# Designing a nanobody against an Alicyclobacillus cupin domain-containing protein

Target: MAKLVKTADLAWEPTNVEGIAGKSLIQFAEGTAKLIRLEPGARYPNHQHPKRTEYAYVLSGNAILTVGDEELEATVGDFLMFPTDTPHALANRSDGDAVLFVGAVYHSDTDH

Starting nanobody (both chains are numbered sequentially): QVQLVESGGGSVQAGGSLRLSCAASGNTDILYAMGWFRQGPGKEREGVASINIVTGRTYYTDSVKGRFTISQDNAKNTIYLQMNSLKPEDTAMYFCAGDDDWLTIAFRVSAYKYWGRGTQVTVSS

Predicted starting complex, target first:
Amino acid sequence: MAKLVKTADLAWEPTNVEGIAGKSLIQFAEGTAKLIRLEPGARYPNHQHPKRTEYAYVLSGNAILTVGDEELEATVGDFLMFPTDTPHALANRSDGDAVLFVGAVYHSDTDH
Amino acid sequence: QVQLVESGGGSVQAGGSLRLSCAASGNTDILYAMGWFRQGPGKEREGVASINIVTGRTYYTDSVKGRFTISQDNAKNTIYLQMNSLKPEDTAMYFCAGDDDWLTIAFRVSAYKYWGRGTQVTVSS
Repeated sequence: MAKLVKTADLAWEPTNVEGIAGKSLIQFAEGTAKLIRLEPGARYPNHQHPKRTEYAYVLSGNAILTVGDEELEATVGDFLMFPTDTPHALANRSDGDAVLFVGAVYHSDTDH
Repeated sequence: QVQLVESGGGSVQAGGSLRLSCAASGNTDILYAMGWFRQGPGKEREGVASINIVTGRTYYTDSVKGRFTISQDNAKNTIYLQMNSLKPEDTAMYFCAGDDDWLTIAFRVSAYKYWGRGTQVTVSS
């Protein structure tokens, strides 16, 4: 069954991180998808997810991604994957908003 | 696999205070976000306050800013909601919620995977 979501019609909602807003697209037990918007200076500190793999795609602006010991500048069209056991962080050090698509998949052999 | 249990609800006169607790048990290492939601008579469930378990940052809806404080005790896997200057419109069933996404949309009900059964708060005039 096909479902169309016109994300321009969704409102940006606050997240649990200052300076980062979100639009929820998918929220299933098996995985999630959302858009996030980082205001200039927004930062989510280093963290990791033991039972899920996250991935991101830059839709506009620039973001600085820290994955393990590497610091990567991601720009429009870049795709990033964050394995479950690798610490990562996200920051917008530019003067404009950054918008990313962020998805996650959960590993199937664990209790939920 | 994560269980959330609220306590601390009750009846109080307007202007009074209550403190809610939400204890998390089970596989609590996966939690990155927790928060409080409420549902008043004839109303939809709405967000009240949330906390990022990792960073400790908090967020509040406008109607409770300055009156309510969310906090955590990591040693007990527990969050609290201190409710001061209570008003009759704060009357609601209060629910604890949790999520395992590192970035959770703070007050969207569908963004949270884990829920408690709720605790009733009644504020009389």

All structures and binding effects described here are computed predictions, not laboratory measurements.

## CDR3 and its neighboring loops

Against the starting design, T104L/I105R in CDR3 likely loses on binding by a wide margin. The binder's Thr104 hydrogen-bonds to the target's Asn16, while its Ile105 lies against the target's Glu13, Gly22, Lys23 and Ser24. The variant has no reliable pose. Larger side chains may crowd this close fit, but neither mutation can be singled out.

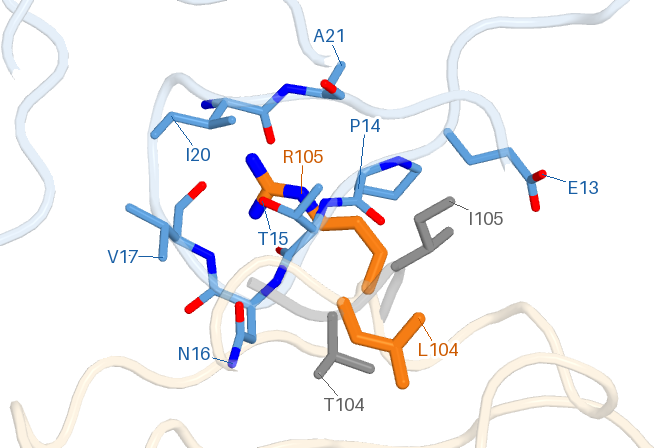
T104L/I105R on the earlier pose near target Glu13 through Val17, with old side chains gray, new ones orange and target residues blue. Dashes in these pictures mark polar contacts in a single prediction; only those that persist from model to model count as bonds in the text.

Per the model, A33T/R57I moves binding upward, and this becomes the best design so far. In CDR1, Thr33 hydrogen-bonds to the target's Asn16, which alanine only grazed. In CDR2, Ile57 gives up arginine's salt bridge to target Glu18 and makes little contact. The new hydroxyl plausibly supplies the gain, though the mutations are not separated.

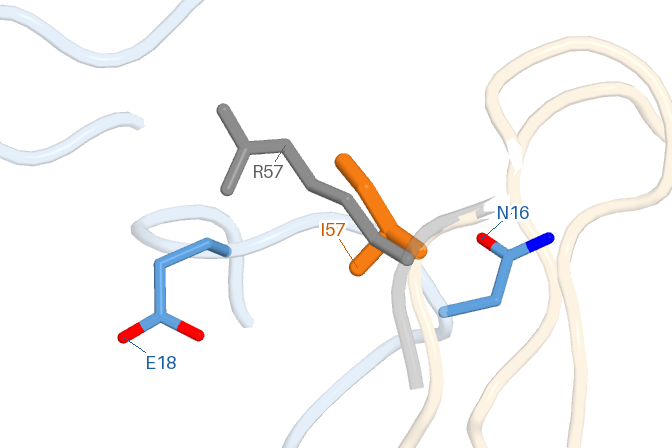
R57I beside target Asn16 and Glu18.

With W102F/S110N in CDR3, the binder is predicted to grip worse than the best design so far. Phe102 still touches the target's Tyr44 and His47, but lacks the ring NH and loses tryptophan's hydrogen bond to target Glu54. Its backbone bond shifts from target Tyr44 to Asn16. Asn110, like serine, only brushes target Gln27, yet could share the blame.

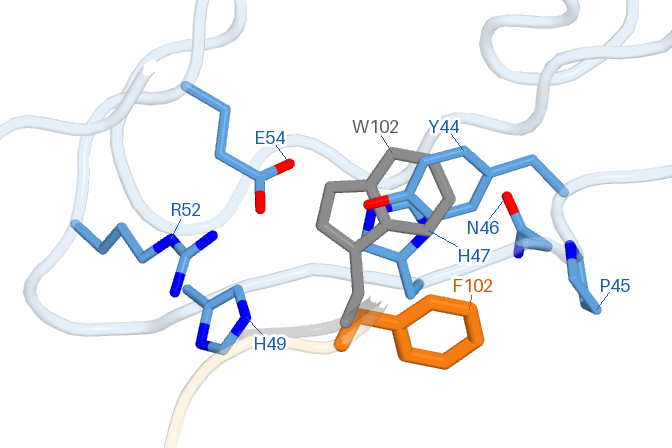
W102F among target Tyr44, His47 and Glu54.

Applied to the best design so far, T104Y/A111Q is expected to strongly disfavor binding. No dependable pose emerges. Tyrosine may be too bulky where the binder's backbone meets the target's Asn16, and glutamine also enlarges a residue that barely reached target Gln27.

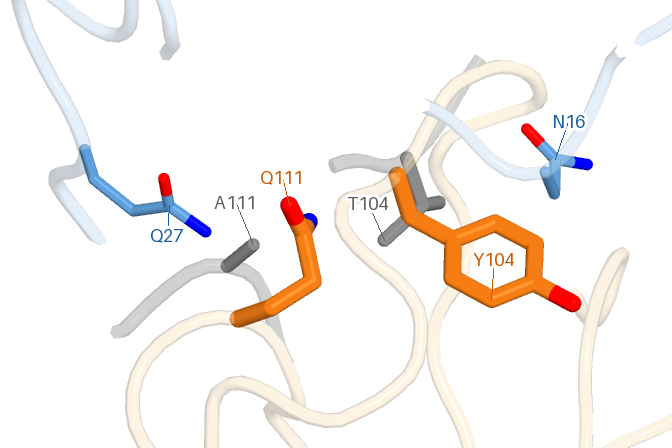
T104Y/A111Q with target Asn16 and Gln27.

D101Q/A106L in CDR3 likely loses on binding to the best design so far. Neutral Gln101 trades salt bridges with the target's Lys34 and Arg52 for hydrogen bonds to its Thr32 and Lys34. Leu106 widens contact along target Pro14 to Asn16, while the binder's Lys113 loses its hydrogen bond to target Tyr106. The missing charge is a plausible cause.

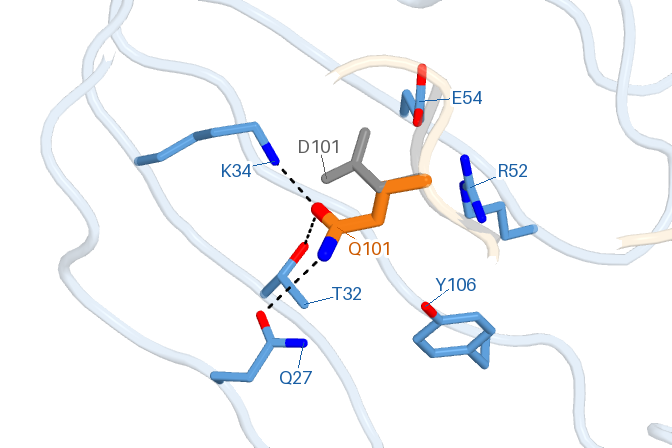
D101Q near target Thr32, Lys34 and Arg52.

After W102K/L103K, modelled binding falls far below the best design so far, with no trustworthy pose. The binder's Leu103 normally nestles among the target's Thr15, Val17, Ile20 and Ile36. Two lysines probably suit this area poorly, since it combines nonpolar surface with the target's positive Lys34 and Arg52.

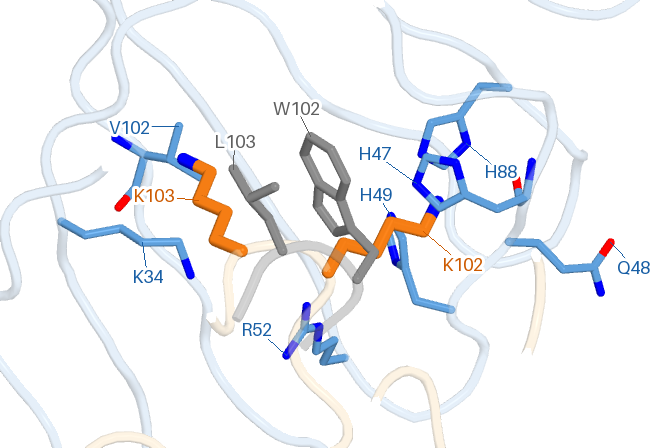
W102K/L103K on the earlier pose near target Lys34, His47 and Arg52.

## Around the target's Asn16 and Gln27

With T55A/T104S, the predicted grip is weaker than in the best design so far. Ala55 in CDR2 loses threonine's contact with the target's Pro45. Ser104 keeps the hydrogen bonds to target Asn16, but the binder's Ala106 slips off target Thr15. Lost packing, perhaps including Thr104's methyl group, may explain the decline.

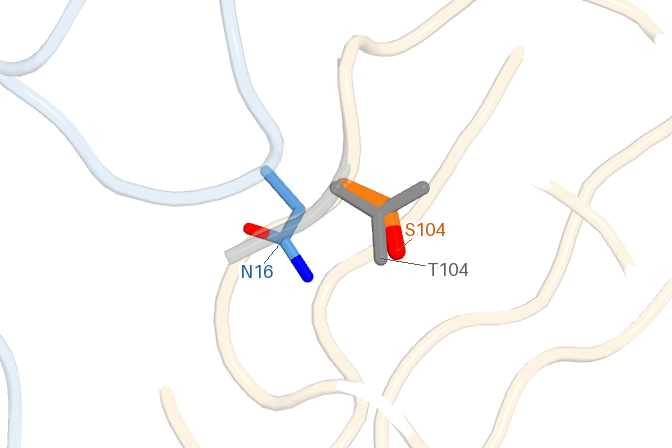
T104S beside target Asn16.

T33Y/W102Q is computed to disfavor binding heavily relative to the best design so far, and the pose becomes uncertain. It puts a large ring where the binder's Thr33 bonded to target Asn16, and removes the indole that lay against target Tyr44 and His47. Either change could be responsible.

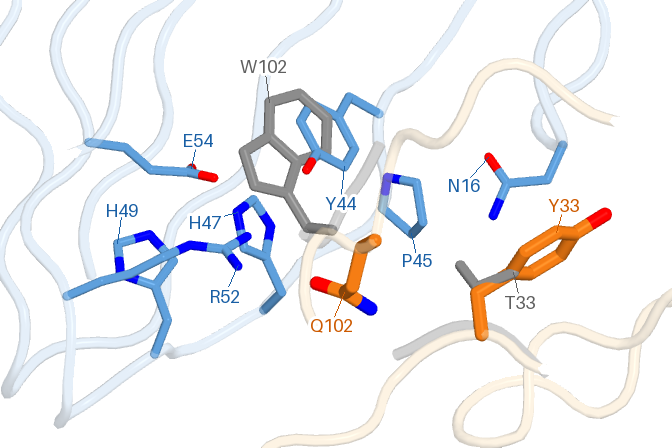
T33Y/W102Q with target Asn16, Tyr44, His47 and Glu54.

Against the best design so far, R108T/S110N in CDR3 likely loses on binding. Short, neutral Thr108 cannot keep arginine's salt bridge to the target's Glu13, and contacts with target Tyr106 and Thr15 also drop away. Asn110 settles against target Gln27 and the binder's Trp102 gains a hydrogen bond to target His47, apparently without compensating. S110N also appeared in an earlier losing step, so arginine's role is not isolated.

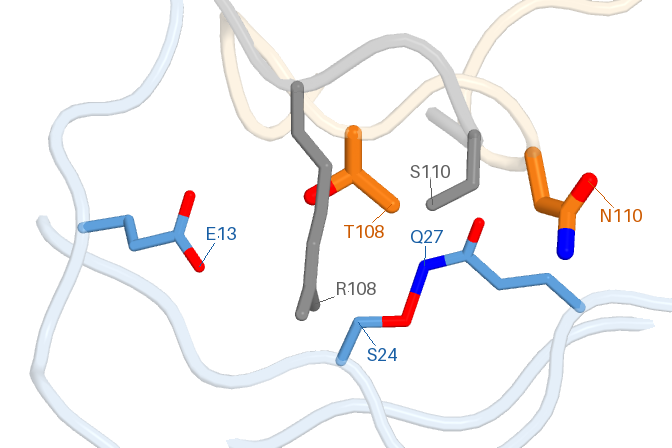
R108T/S110N near target Glu13, Ser24 and Gln27.

## The center of CDR3 and its flanks

Per the model, L103I moves binding neither up nor down from the best design so far, which retains leucine. Isoleucine keeps the target's Thr15 and Ile36, and exchanges its Val17 and Ile20 for Tyr44. Elsewhere, new contacts with target Thr32 and Pro45 accompany lost bonds to target Arg52 and Glu54. This pocket seems to accept either branched hydrocarbon.

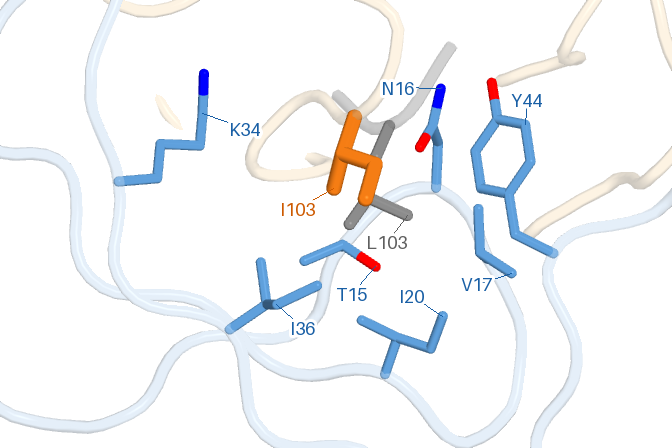
L103I among target Thr15, Val17, Ile20, Ile36 and Tyr44.

With T33A/T104N, the binder is expected to grip worse than the best design so far. Both mutations alter partners of the target's Asn16, and reverting to Ala33 removes the hydroxyl gained earlier. The pose is too uncertain to show what Asn104 does.

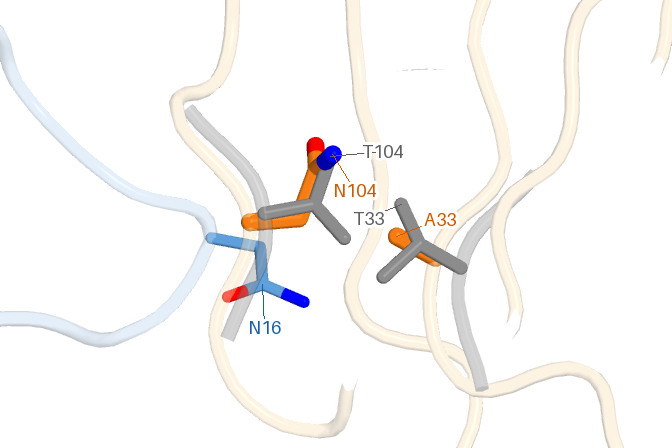
T33A/T104N around target Asn16.

Applied to the best design so far, D100Q/D101R sharply disfavors predicted binding and leaves no credible pose. The binder's Asp100 had hydrogen-bonded to target Tyr106. Reversing the charge of its Asp101 probably turns attraction to the target's Lys34 and Arg52 into repulsion.

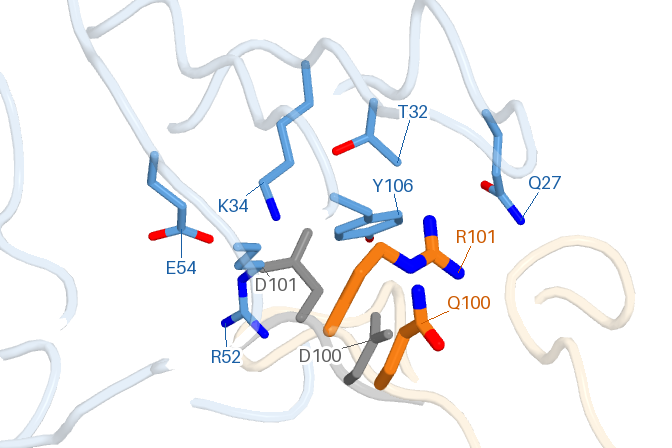
D100Q/D101R near target Lys34, Arg52 and Tyr106.

## CDR2 and CDR3 along the target's loops

I57Y likely wins on binding by a wide margin and becomes the best design so far. Where isoleucine scarcely reached the target, tyrosine rests across its Asn16, Val17 and Glu18. This lone mutation earns the credit, presumably because a broad ring covers the loop more fully.

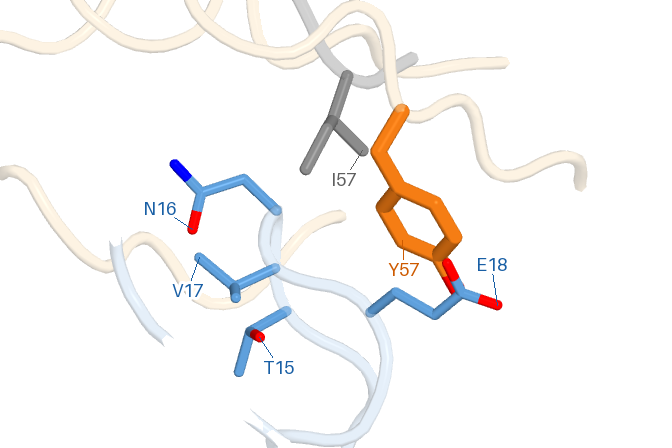
I57Y beside target Asn16, Val17 and Glu18.

Modelled binding after I53T/W102E stays about level with the best design so far, so neither mutation is kept. CDR2 position 53 makes no lasting target contact with either residue. Glu102 preserves the backbone bonds and the contacts with target Tyr44 and His47. It adds a salt bridge to target Arg52, though it sits near the like-charged Glu54. That bridge may offset losing the indole, so an aromatic ring appears optional here.

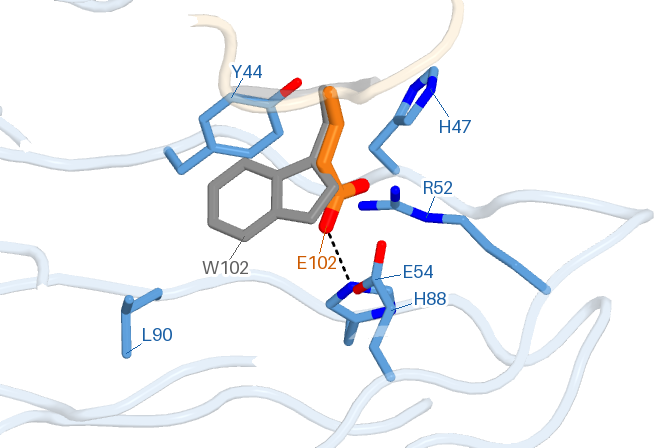
W102E among target Tyr44, His47, Arg52 and Glu54.

With A106I/S110D, the binder is predicted to grip better, making this the best design so far. Ile106 keeps the backbone bond to the target's Pro14 and extends its contact from Thr15 to Pro14 and Asn16. Asp110 leans on target Gln27, and the binder's Arg108 adds packing against target Glu13. Fuller surface coverage may explain the gain, though leucine and asparagine made similar contacts in losing pairs.

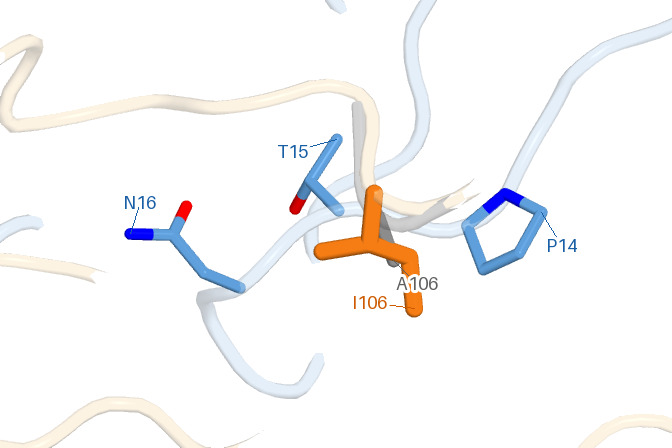
A106I along target Pro14, Thr15 and Asn16.

Applied to the best design so far, A111I is computed to disfavor binding and is dropped. Isoleucine presses against the target's Gln27, but the binder's Arg108 loses contact with target Ser24. Extra bulk here may displace the neighboring part of CDR3.

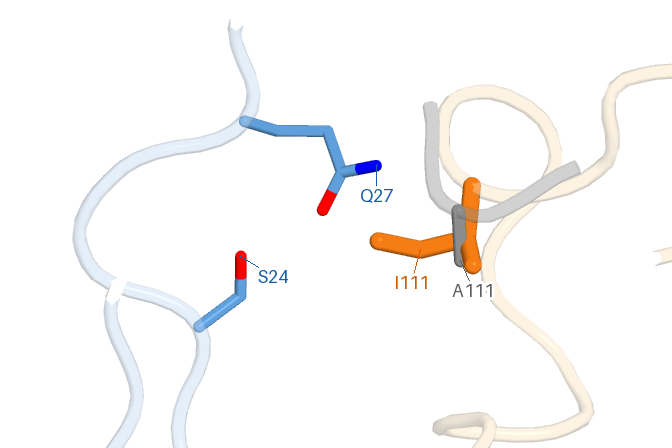
A111I near target Ser24 and Gln27.

## What the target wants

The best design overall carries A33T/R57Y/A106I/S110D. It has a confidently modelled interface and is predicted to bind far better than the start.

Final sequence: QVQLVESGGGSVQAGGSLRLSCAASGNTDILYTMGWFRQGPGKEREGVASINIVTGYTYYTDSVKGRFTISQDNAKNTIYLQMNSLKPEDTAMYFCAGDDDWLTIIFRVDAYKYWGRGTQVTVSS

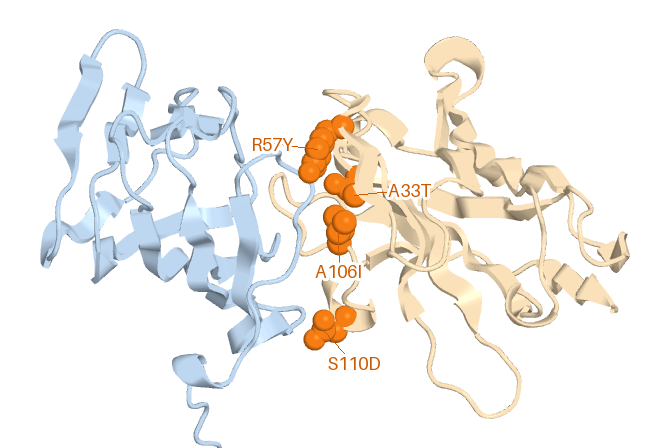
The final complex, with the target pale blue, the binder pale orange and side chains differing from the start as orange spheres.

The predictions favor close coverage of the target's Glu13 to Glu18 loop. The clearest gain is tyrosine at binder position 57. Threonines at binder positions 33 and 104 hydrogen-bond to target Asn16, with Ile105 and Ile106 providing nonpolar contact nearby. Every replacement of Thr104 loses, though always alongside another mutation.

Elsewhere in CDR3, the model favors an acid at 101 facing the target's Lys34 and Arg52, and leucine or isoleucine at 103 in the nonpolar pocket. Tryptophan suits 102, with glutamate a possible alternative. The binder's Arg108 pairs with target Glu13, and its Asp110 and Lys113 meet target Gln27 and Tyr106, respectively.

The predictions argue against positive charge at binder positions 101 to 103, large side chains at 33 or 104, and added bulk at 111. Most of that evidence comes from paired mutations, and only the cost of A111I is seen in isolation.